Nanobody design against a Lacticaseibacillus DUF2642 protein

The target was a DUF2642 domain-containing protein from Lacticaseibacillus, and the sequence used may represent just one domain of it. The site combined the end of a helix with neighbouring strands and loops.

Target sequence: MAQRPEEITNLLQDALHTQHEVAINTIDRHRLKGRVVDIEAATVKPYNERGVITVATGRGAKRIQAYAISQIKYN

Starting nanobody: QVQLQESGGGLVQAGGSLRLSCAASGSTSGIFLMGWYRQAPGKEREFVATISRGGSTKYADSVKGRFTISRDNAKNTVYLQMNSLKPEDTAVYYCAVRALGPDNPFDIYTYWGQGTQVTVSS

Structure prediction before any mutation:
Amino acid sequence: MAQRPEEITNLLQDALHTQHEVAINTIDRHRLKGRVVDIEAATVKPYNERGVITVATGRGAKRIQAYAISQIKYN
Amino acid sequence: QVQLQESGGGLVQAGGSLRLSCAASGSTSGIFLMGWYRQAPGKEREFVATISRGGSTKYADSVKGRFTISRDNAKNTVYLQMNSLKPEDTAVYYCAVRALGPDNPFDIYTYWGQGTQVTVSS
């Protein structure tokens, strides 16, 4: 089942503030685990879901476009 | 390392307002989350509010609509505006920040302030 964009956005925000570990799948089928440490809003208002997410992983910090996230869940 | 300096606590009547401030100094570049916690006598420390570098906020249900968290990124300072105060808000309020470590960027450190007393009389 596809995760709704609103659910992804809400879970990213909650994960940032709670610092629970998350598992993230991207639309190009990459997987990563880590903690959300920043959410930067998009520069163009109609694409609010296009912000940049910074995730601290065991292999370094990864910057991911919010729209590239197909699934996020608590791990 | 990070040092936190809190101010703004005190005694206020129920229904009144206070504004808490907390300034972070030292190695502040890794700070990504700033917030407030409180501890009443005989109770566990509880979450009050947090704010991210980008301005995302979260509040405990007990303070929503009455408290507002804000931050000034240039001054590395977080604020808590407390309105419509109730006797049950009486507690020591602690500033806390979360930061990525400079040597181990995957370690997350939490730094705590000394606490400031807020007392709300009925």

Residues are numbered sequentially along each chain, without an antibody numbering scheme. All structures and binding outcomes described here were computed, and none was measured.

In the starting design, the nanobody's CDR1 laid Phe32 against the target's Gln19 and Val37, and Leu33 against His17. CDR2 addressed the target helix: Thr50 hydrogen-bonded to His17, Ser52 rested on Leu16, Ser56 hydrogen-bonded to Gln13 and His17, and Lys58 formed a salt bridge with Asp14. In CDR3, Phe106 covered the target's Thr57 and Gly58, and Ile108 lay along Arg35. Every mutation was made in the nanobody, and each variant was compared with the incumbent, the best design up to that point.

1. Threonine 50 to serine in CDR2, together with leucine 100 to phenylalanine in CDR3, ranked lower than the starting design. Thr50 had hydrogen-bonded to the target's His17, while Leu100 had only grazed Val37. Serine keeps the hydroxyl but loses a methyl group, and phenylalanine adds a rigid ring. The variant could not be placed reliably on the target, and this comparison could not separate the two mutations.

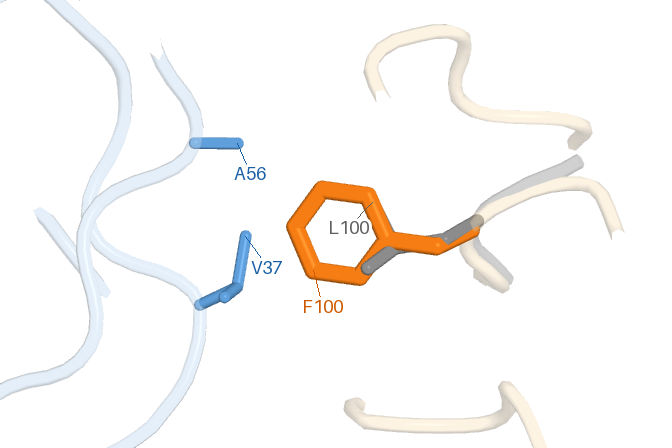
Leucine 100 to phenylalanine, laid onto the earlier pose near Val37 and Ala56, with the old side chain gray, the new one orange and target residues blue. The close-ups each come from a single predicted structure, whose polar contacts are dashed; the discussion ignores those that don't recur across predictions.

2. Changing leucine 33 to glutamine in CDR1 left the ranking about level. Leu33 had leaned on the target's His17, whereas Gln33 hydrogen-bonded to the backbone of Leu16. The nanobody's Phe47 and Arg98 picked up contacts with His17, but Thr50 and Ser56 lost their hydrogen bonds to it, and the Lys58 salt bridge disappeared. Gains and losses apparently cancelled, and the incumbent stayed.

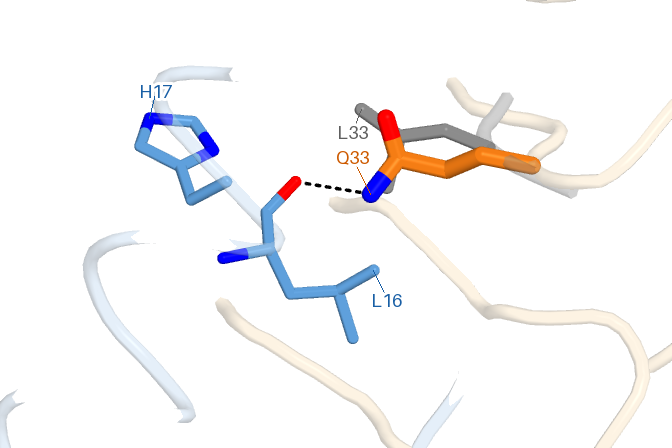
Leucine 33 to glutamine, beside the target's Leu16 and His17.

3. A variant combining serine 56 to arginine with lysine 58 to tyrosine ranked lower. Both CDR2 residues had made polar contacts with the target helix, Ser56 with Gln13 and His17, and Lys58 with Asp14. Tyrosine cannot form a salt bridge, and arginine puts a long, charged side chain beside the hydrophobic Leu16 and Ile39. Either might have hurt, but no dependable structure emerged to show which.

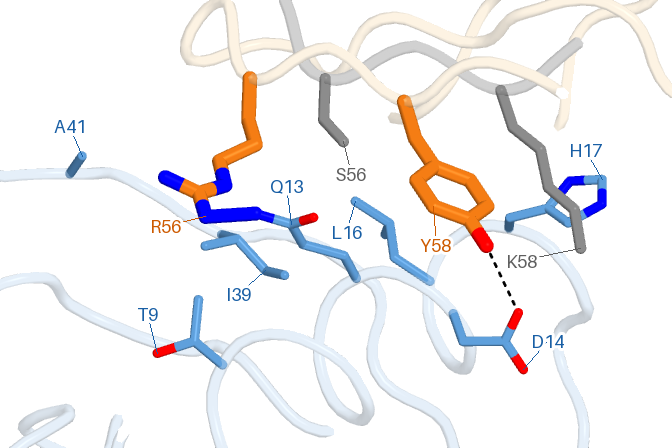
Serine 56 to arginine and lysine 58 to tyrosine, with target residues including Gln13, Asp14, Leu16, His17 and Ile39.

4. With serine 52 to methionine, the design ranked below the incumbent. The small CDR2 serine had sat against the target's Leu16. Methionine might seem a natural partner for leucine, yet the binding mode became uncertain, which suggested that the position lacked room for a longer side chain.

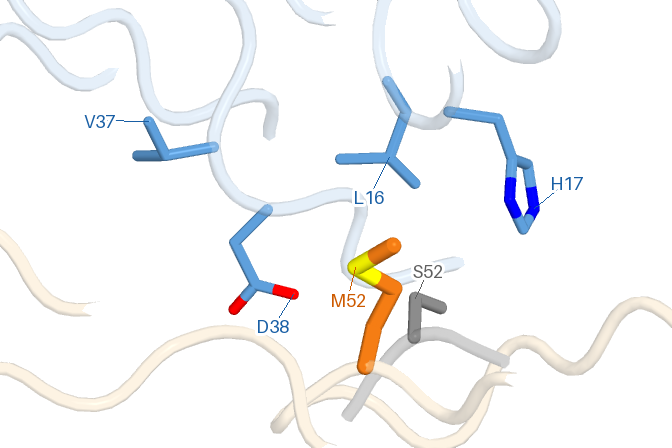
Serine 52 to methionine, near the target's Leu16, His17, Val37 and Asp38.

5. Aspartate 103 to glycine made no appreciable difference to the rank. This CDR3 position had no lasting contact with the target before or after the mutation. Neither the lost charge nor the added backbone freedom appeared to matter, and Asp103 was retained.

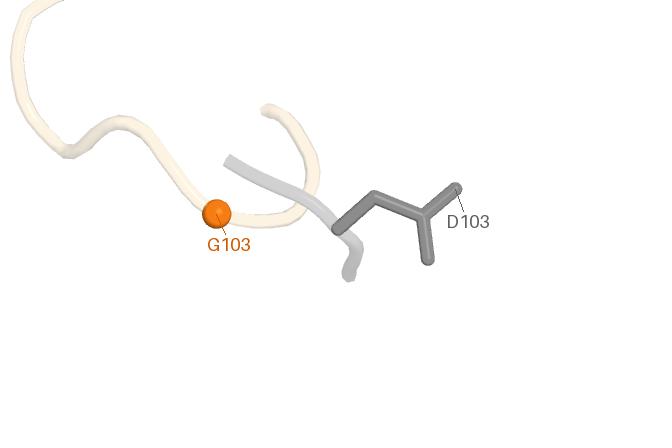
Aspartate 103 to glycine, with no target residue close enough to be drawn.

6. The variant carrying phenylalanine 32 to leucine ranked lower. The CDR1 ring had rested against the target's Gln19 and Val37, and its replacement left no trustworthy model of the complex. Leucine is also hydrophobic, so its particular shape may have suited this patch poorly.

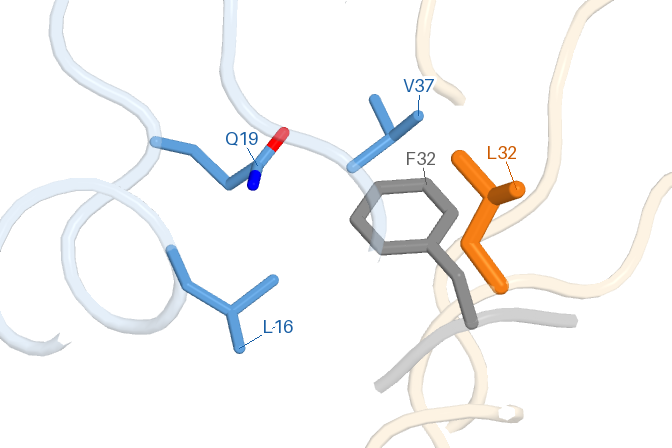
Phenylalanine 32 to leucine, facing the target's Leu16, Gln19 and Val37.

7. Leucine 100 to phenylalanine, this time alone, ranked lower. Leu100 had only brushed the target's Val37, but the larger ring did not turn this into a firm contact, and the pose was unresolved. The ring may have crowded the interface or disturbed CDR3. This mutation was enough to account for the first variant's result, leaving the effect of Ser50 unknown.

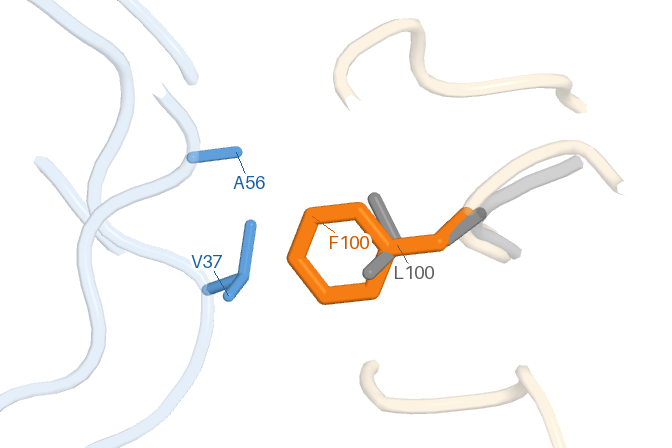
Leucine 100 to phenylalanine, superimposed on the earlier pose beside the target's Val37 and Ala56.

8. Pairing leucine 100 to tyrosine with phenylalanine 106 to tryptophan gave a lower rank. Leu100 had been at the edge of the target's Val37, and Phe106 had covered Thr57 and Gly58. With both CDR3 side chains enlarged, no convincing placement was found. The result was consistent with position 100 disfavoring rings, although Trp106 could also have contributed.

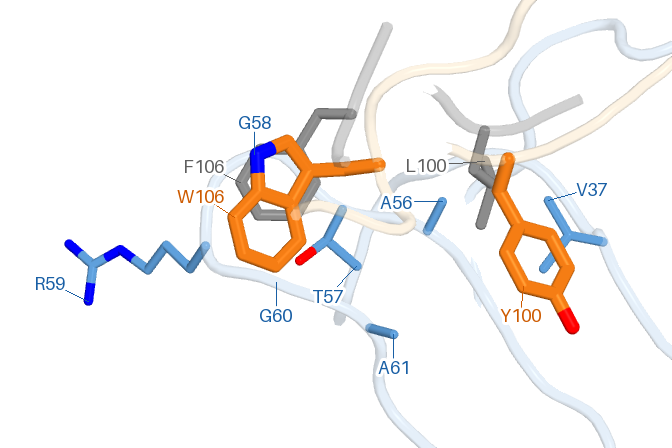
Phenylalanine 106 to tryptophan and leucine 100 to tyrosine, near the target's Val37 and the stretch from Ala56 to Ala61.

9. Leucine 33 to asparagine plus isoleucine 108 to valine ranked roughly level with the incumbent, which was kept. Asn33 gave up the contact with the target's His17 and only skimmed Leu16, while Val108 stayed against Arg35. As with Gln33, the nanobody's Phe47 and Arg98 engaged His17 while Thr50 and Ser56 lost their hydrogen bonds to it. Ser56 also reached Ile39, and Ser52 left Leu16. The interface seemed to have rearranged without net benefit.

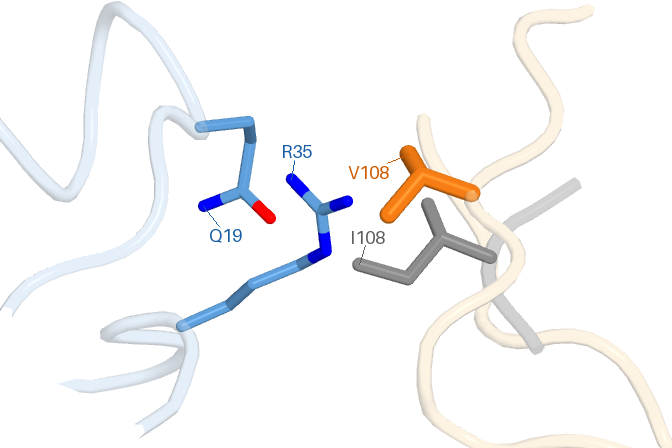
Isoleucine 108 to valine, next to the target's Gln19 and Arg35.

10. Serine 52 to methionine with isoleucine 108 to tryptophan ranked lower. Bulkier residues replaced those touching the target's Leu16 and Arg35, and the complex could not be modelled with confidence. Met52 had already had this effect alone, so the variant said little about Trp108.

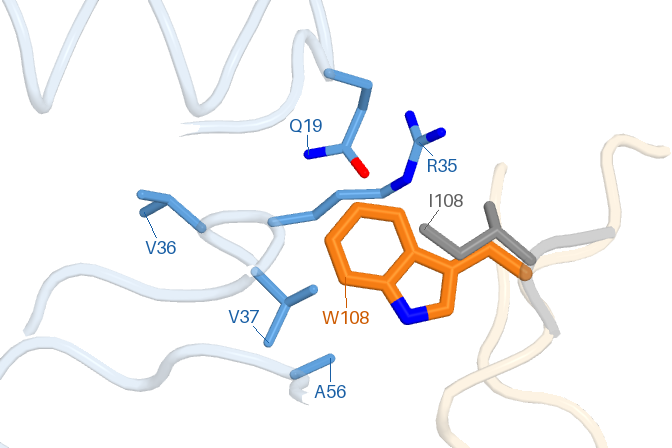
Isoleucine 108 to tryptophan, laid onto the earlier pose near the target's Gln19, Arg35 and Val37.

11. Glycine 54 to serine in CDR2 ranked higher and became the incumbent. Gly54 had lightly touched the target's Asp38 and Ile39, and Ser54 lightly touched only Ile39, so the contacts did not explain the gain. Serine is less flexible than glycine and may have steadied the loop.

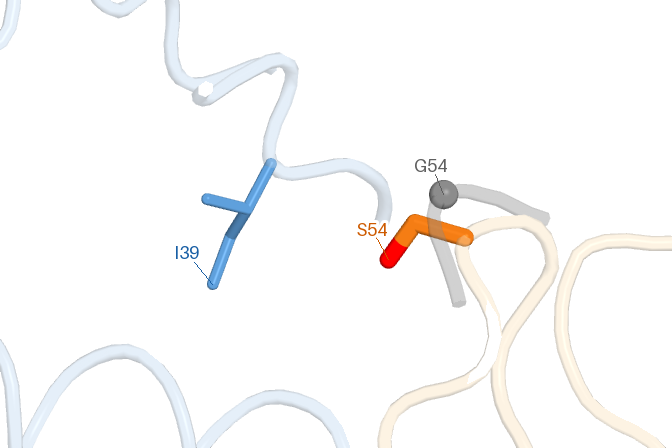
Glycine 54 to serine, beside the target's Ile39.

12. On the Ser54 incumbent, isoleucine 108 to valine ranked lower. The shorter side chain still met the target's Arg35. Elsewhere, the nanobody's Leu33 reached Leu16, Ser52 and the Ser54 backbone hydrogen-bonded to Asp38, and Ser56 lost a hydrogen bond to His17. These changes offered no clear cause. Valine had made no evident difference alongside Asn33, so its cost seemed to depend on context.

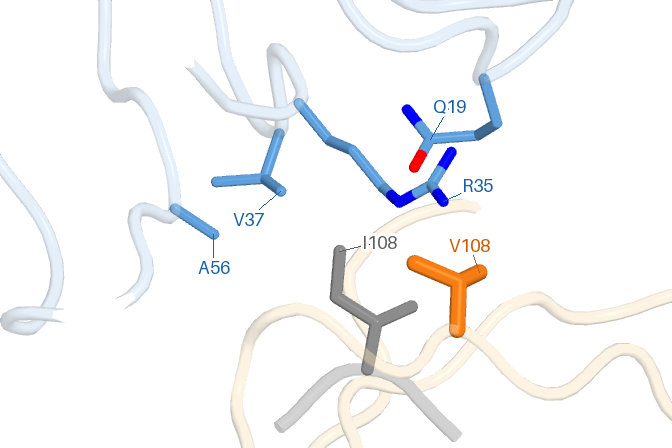
Isoleucine 108 to valine, with the target's Gln19, Arg35, Val37 and Ala56.

13. Serine 56 to tryptophan ranked far higher and was carried forward with Ser54. The serine's hydrogen bonds to the target's Gln13 and His17 gave way to an indole ring lying across Gln13, Leu16 and Ile39, and the pose shifted. The nanobody's Leu33 moved from His17 to Leu16, framework residue Phe47 met His17, and Ser52 hydrogen-bonded to Asp38. The Thr50 hydrogen bond and Lys58 salt bridge were lost. Burying the nonpolar surface between helix and strand probably outweighed those polar contacts.

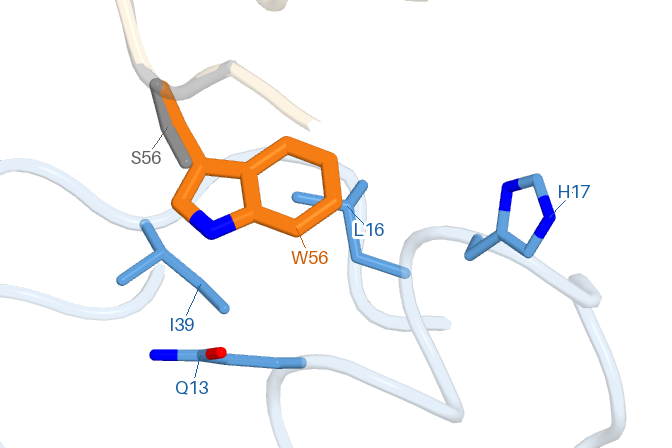
Serine 56 to tryptophan, with the old binder laid onto the new pose against the target's Gln13, Leu16, His17 and Ile39.

14. Isoleucine 108 to glutamate ranked about the same as the Trp56 incumbent and was not adopted. A salt bridge with the target's Arg35 was chemically plausible, but Glu108 made only glancing contact with it and Gln19. The nanobody's Arg98 gained a hydrogen bond to the His17 backbone, while Leu100 left Ala56. Any charge attraction may simply have offset the looser packing.

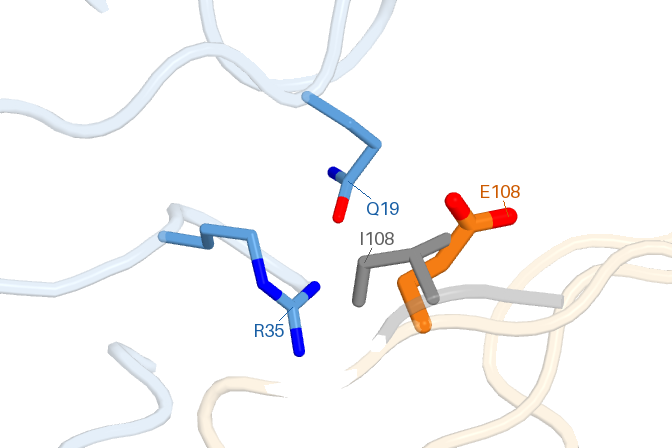
Isoleucine 108 to glutamate, near the target's Gln19 and Arg35.

15. After arginine 98 to glutamate in CDR3, the design ranked far lower. Arg98 had lain against the target's Gln19, which the shorter glutamate scarcely reached, and the nanobody's Trp56 lost its contact with Ile39. That loss in another loop suggested that Arg98 helped seat the whole nanobody. Whether its length or its charge mattered more remained open.

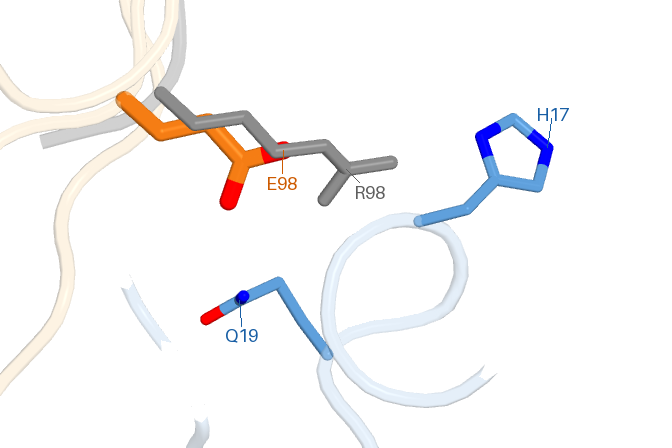
Arginine 98 to glutamate, beside the target's His17 and Gln19.

16. Isoleucine 108 to arginine ranked beneath the incumbent. Arg108 kept contact with the target's Arg35 and added Gln19, but brought a positive charge close to that of Arg35. Repulsion was the likely cost, consistent with glutamate having been tolerated at the same position.

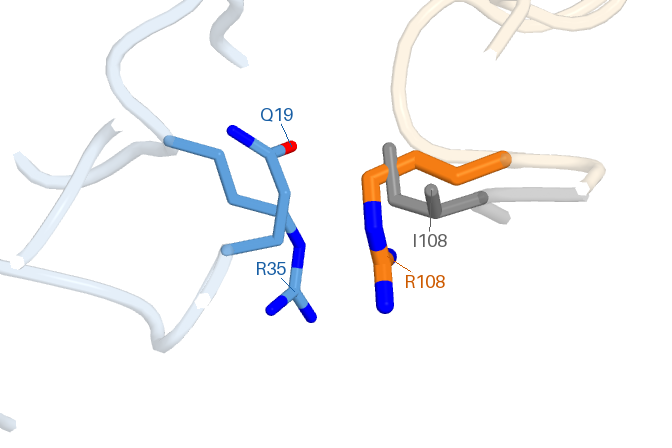
Isoleucine 108 to arginine, alongside the target's Gln19 and Arg35.

17. Phenylalanine 32 to isoleucine together with phenylalanine 106 to leucine ranked higher, and both entered the incumbent. Ile32 preserved the contacts with the target's Gln19 and Val37. Leu106 kept those with Thr57 and Gly58, along with a backbone hydrogen bond to Arg35, and added Gly34. The nanobody's Leu100 moved from Ala56 to Val37, and Ile108 gained Gln19. Smaller side chains may have let the loops settle closer, though neither mutation could be credited alone. The contrast with Leu32 could have reflected isoleucine's different branching or the changed background.

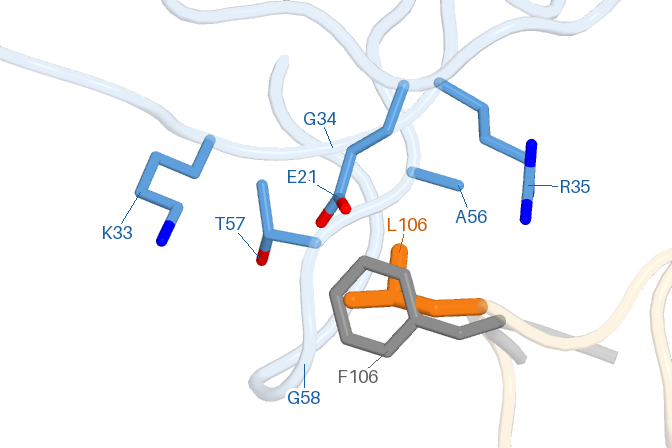
Phenylalanine 106 to leucine, among target residues including Gly34, Arg35, Thr57 and Gly58.

18. Serine 54 to asparagine ranked far lower. In the incumbent, Ser54 hydrogen-bonded to the target's Asp38 through both side chain and backbone, bonded to the Ile39 backbone, and rested against Glu40. With asparagine, no reliable binding arrangement was found. Its larger amide probably could not reproduce the close fit of the hydroxyl along this strand.

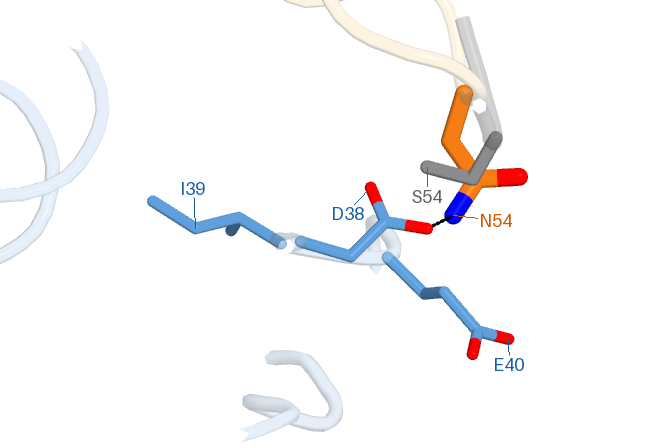
Serine 54 to asparagine, next to the target's Asp38, Ile39 and Glu40.

The best design overall was variant 17, which carried Ile32, Ser54, Trp56 and Leu106. It ranked far higher than the start, and its interface was predicted with confidence.

Final nanobody: QVQLQESGGGLVQAGGSLRLSCAASGSTSGIILMGWYRQAPGKEREFVATISRSGWTKYADSVKGRFTISRDNAKNTVYLQMNSLKPEDTAVYYCAVRALGPDNPLDIYTYWGQGTQVTVSS

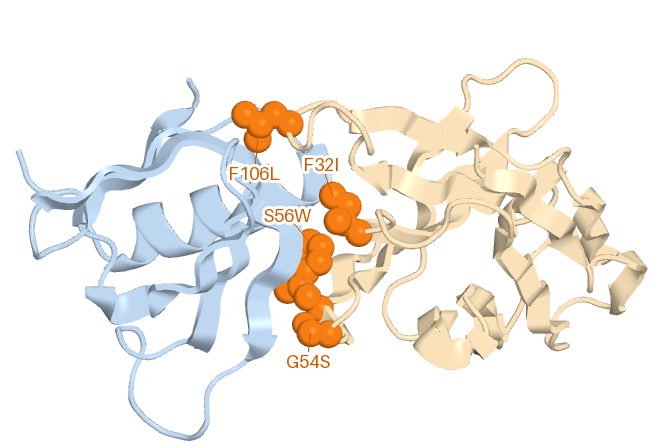
The whole final complex, with the target pale blue, the nanobody pale orange and side chains that differ from the start as orange spheres.

Against this target, the predictions favored a large aromatic residue at nanobody position 56, spanning the target's Gln13, Leu16 and Ile39, even at the expense of polar contacts with the helix. Beside it they favored small hydroxyl side chains, with Ser52 bonded to Asp38 and Ser54 following the strand from Asp38 to Glu40. The nanobody's Phe47 and Lys58 flanked the target's His17, and Leu33 met Leu16, although position 33 had accepted polar amides in the earlier background.

Across the rest of the site, the predictions favored Arg98 against the target's Gln19, supported by medium-sized aliphatic residues: Ile32 on Gln19 and Val37, Leu100 on Val37, Leu106 over Gly34, Thr57 and Gly58, and Ile108 along Gln19 and Arg35. Ile32 and Leu106 were supported only as a pair. The predictions argued against methionine at 52, asparagine at 54, glutamate at 98, aromatic rings at 100 and a positive charge at 108, with more context-dependent warnings against leucine at 32 and valine at 108.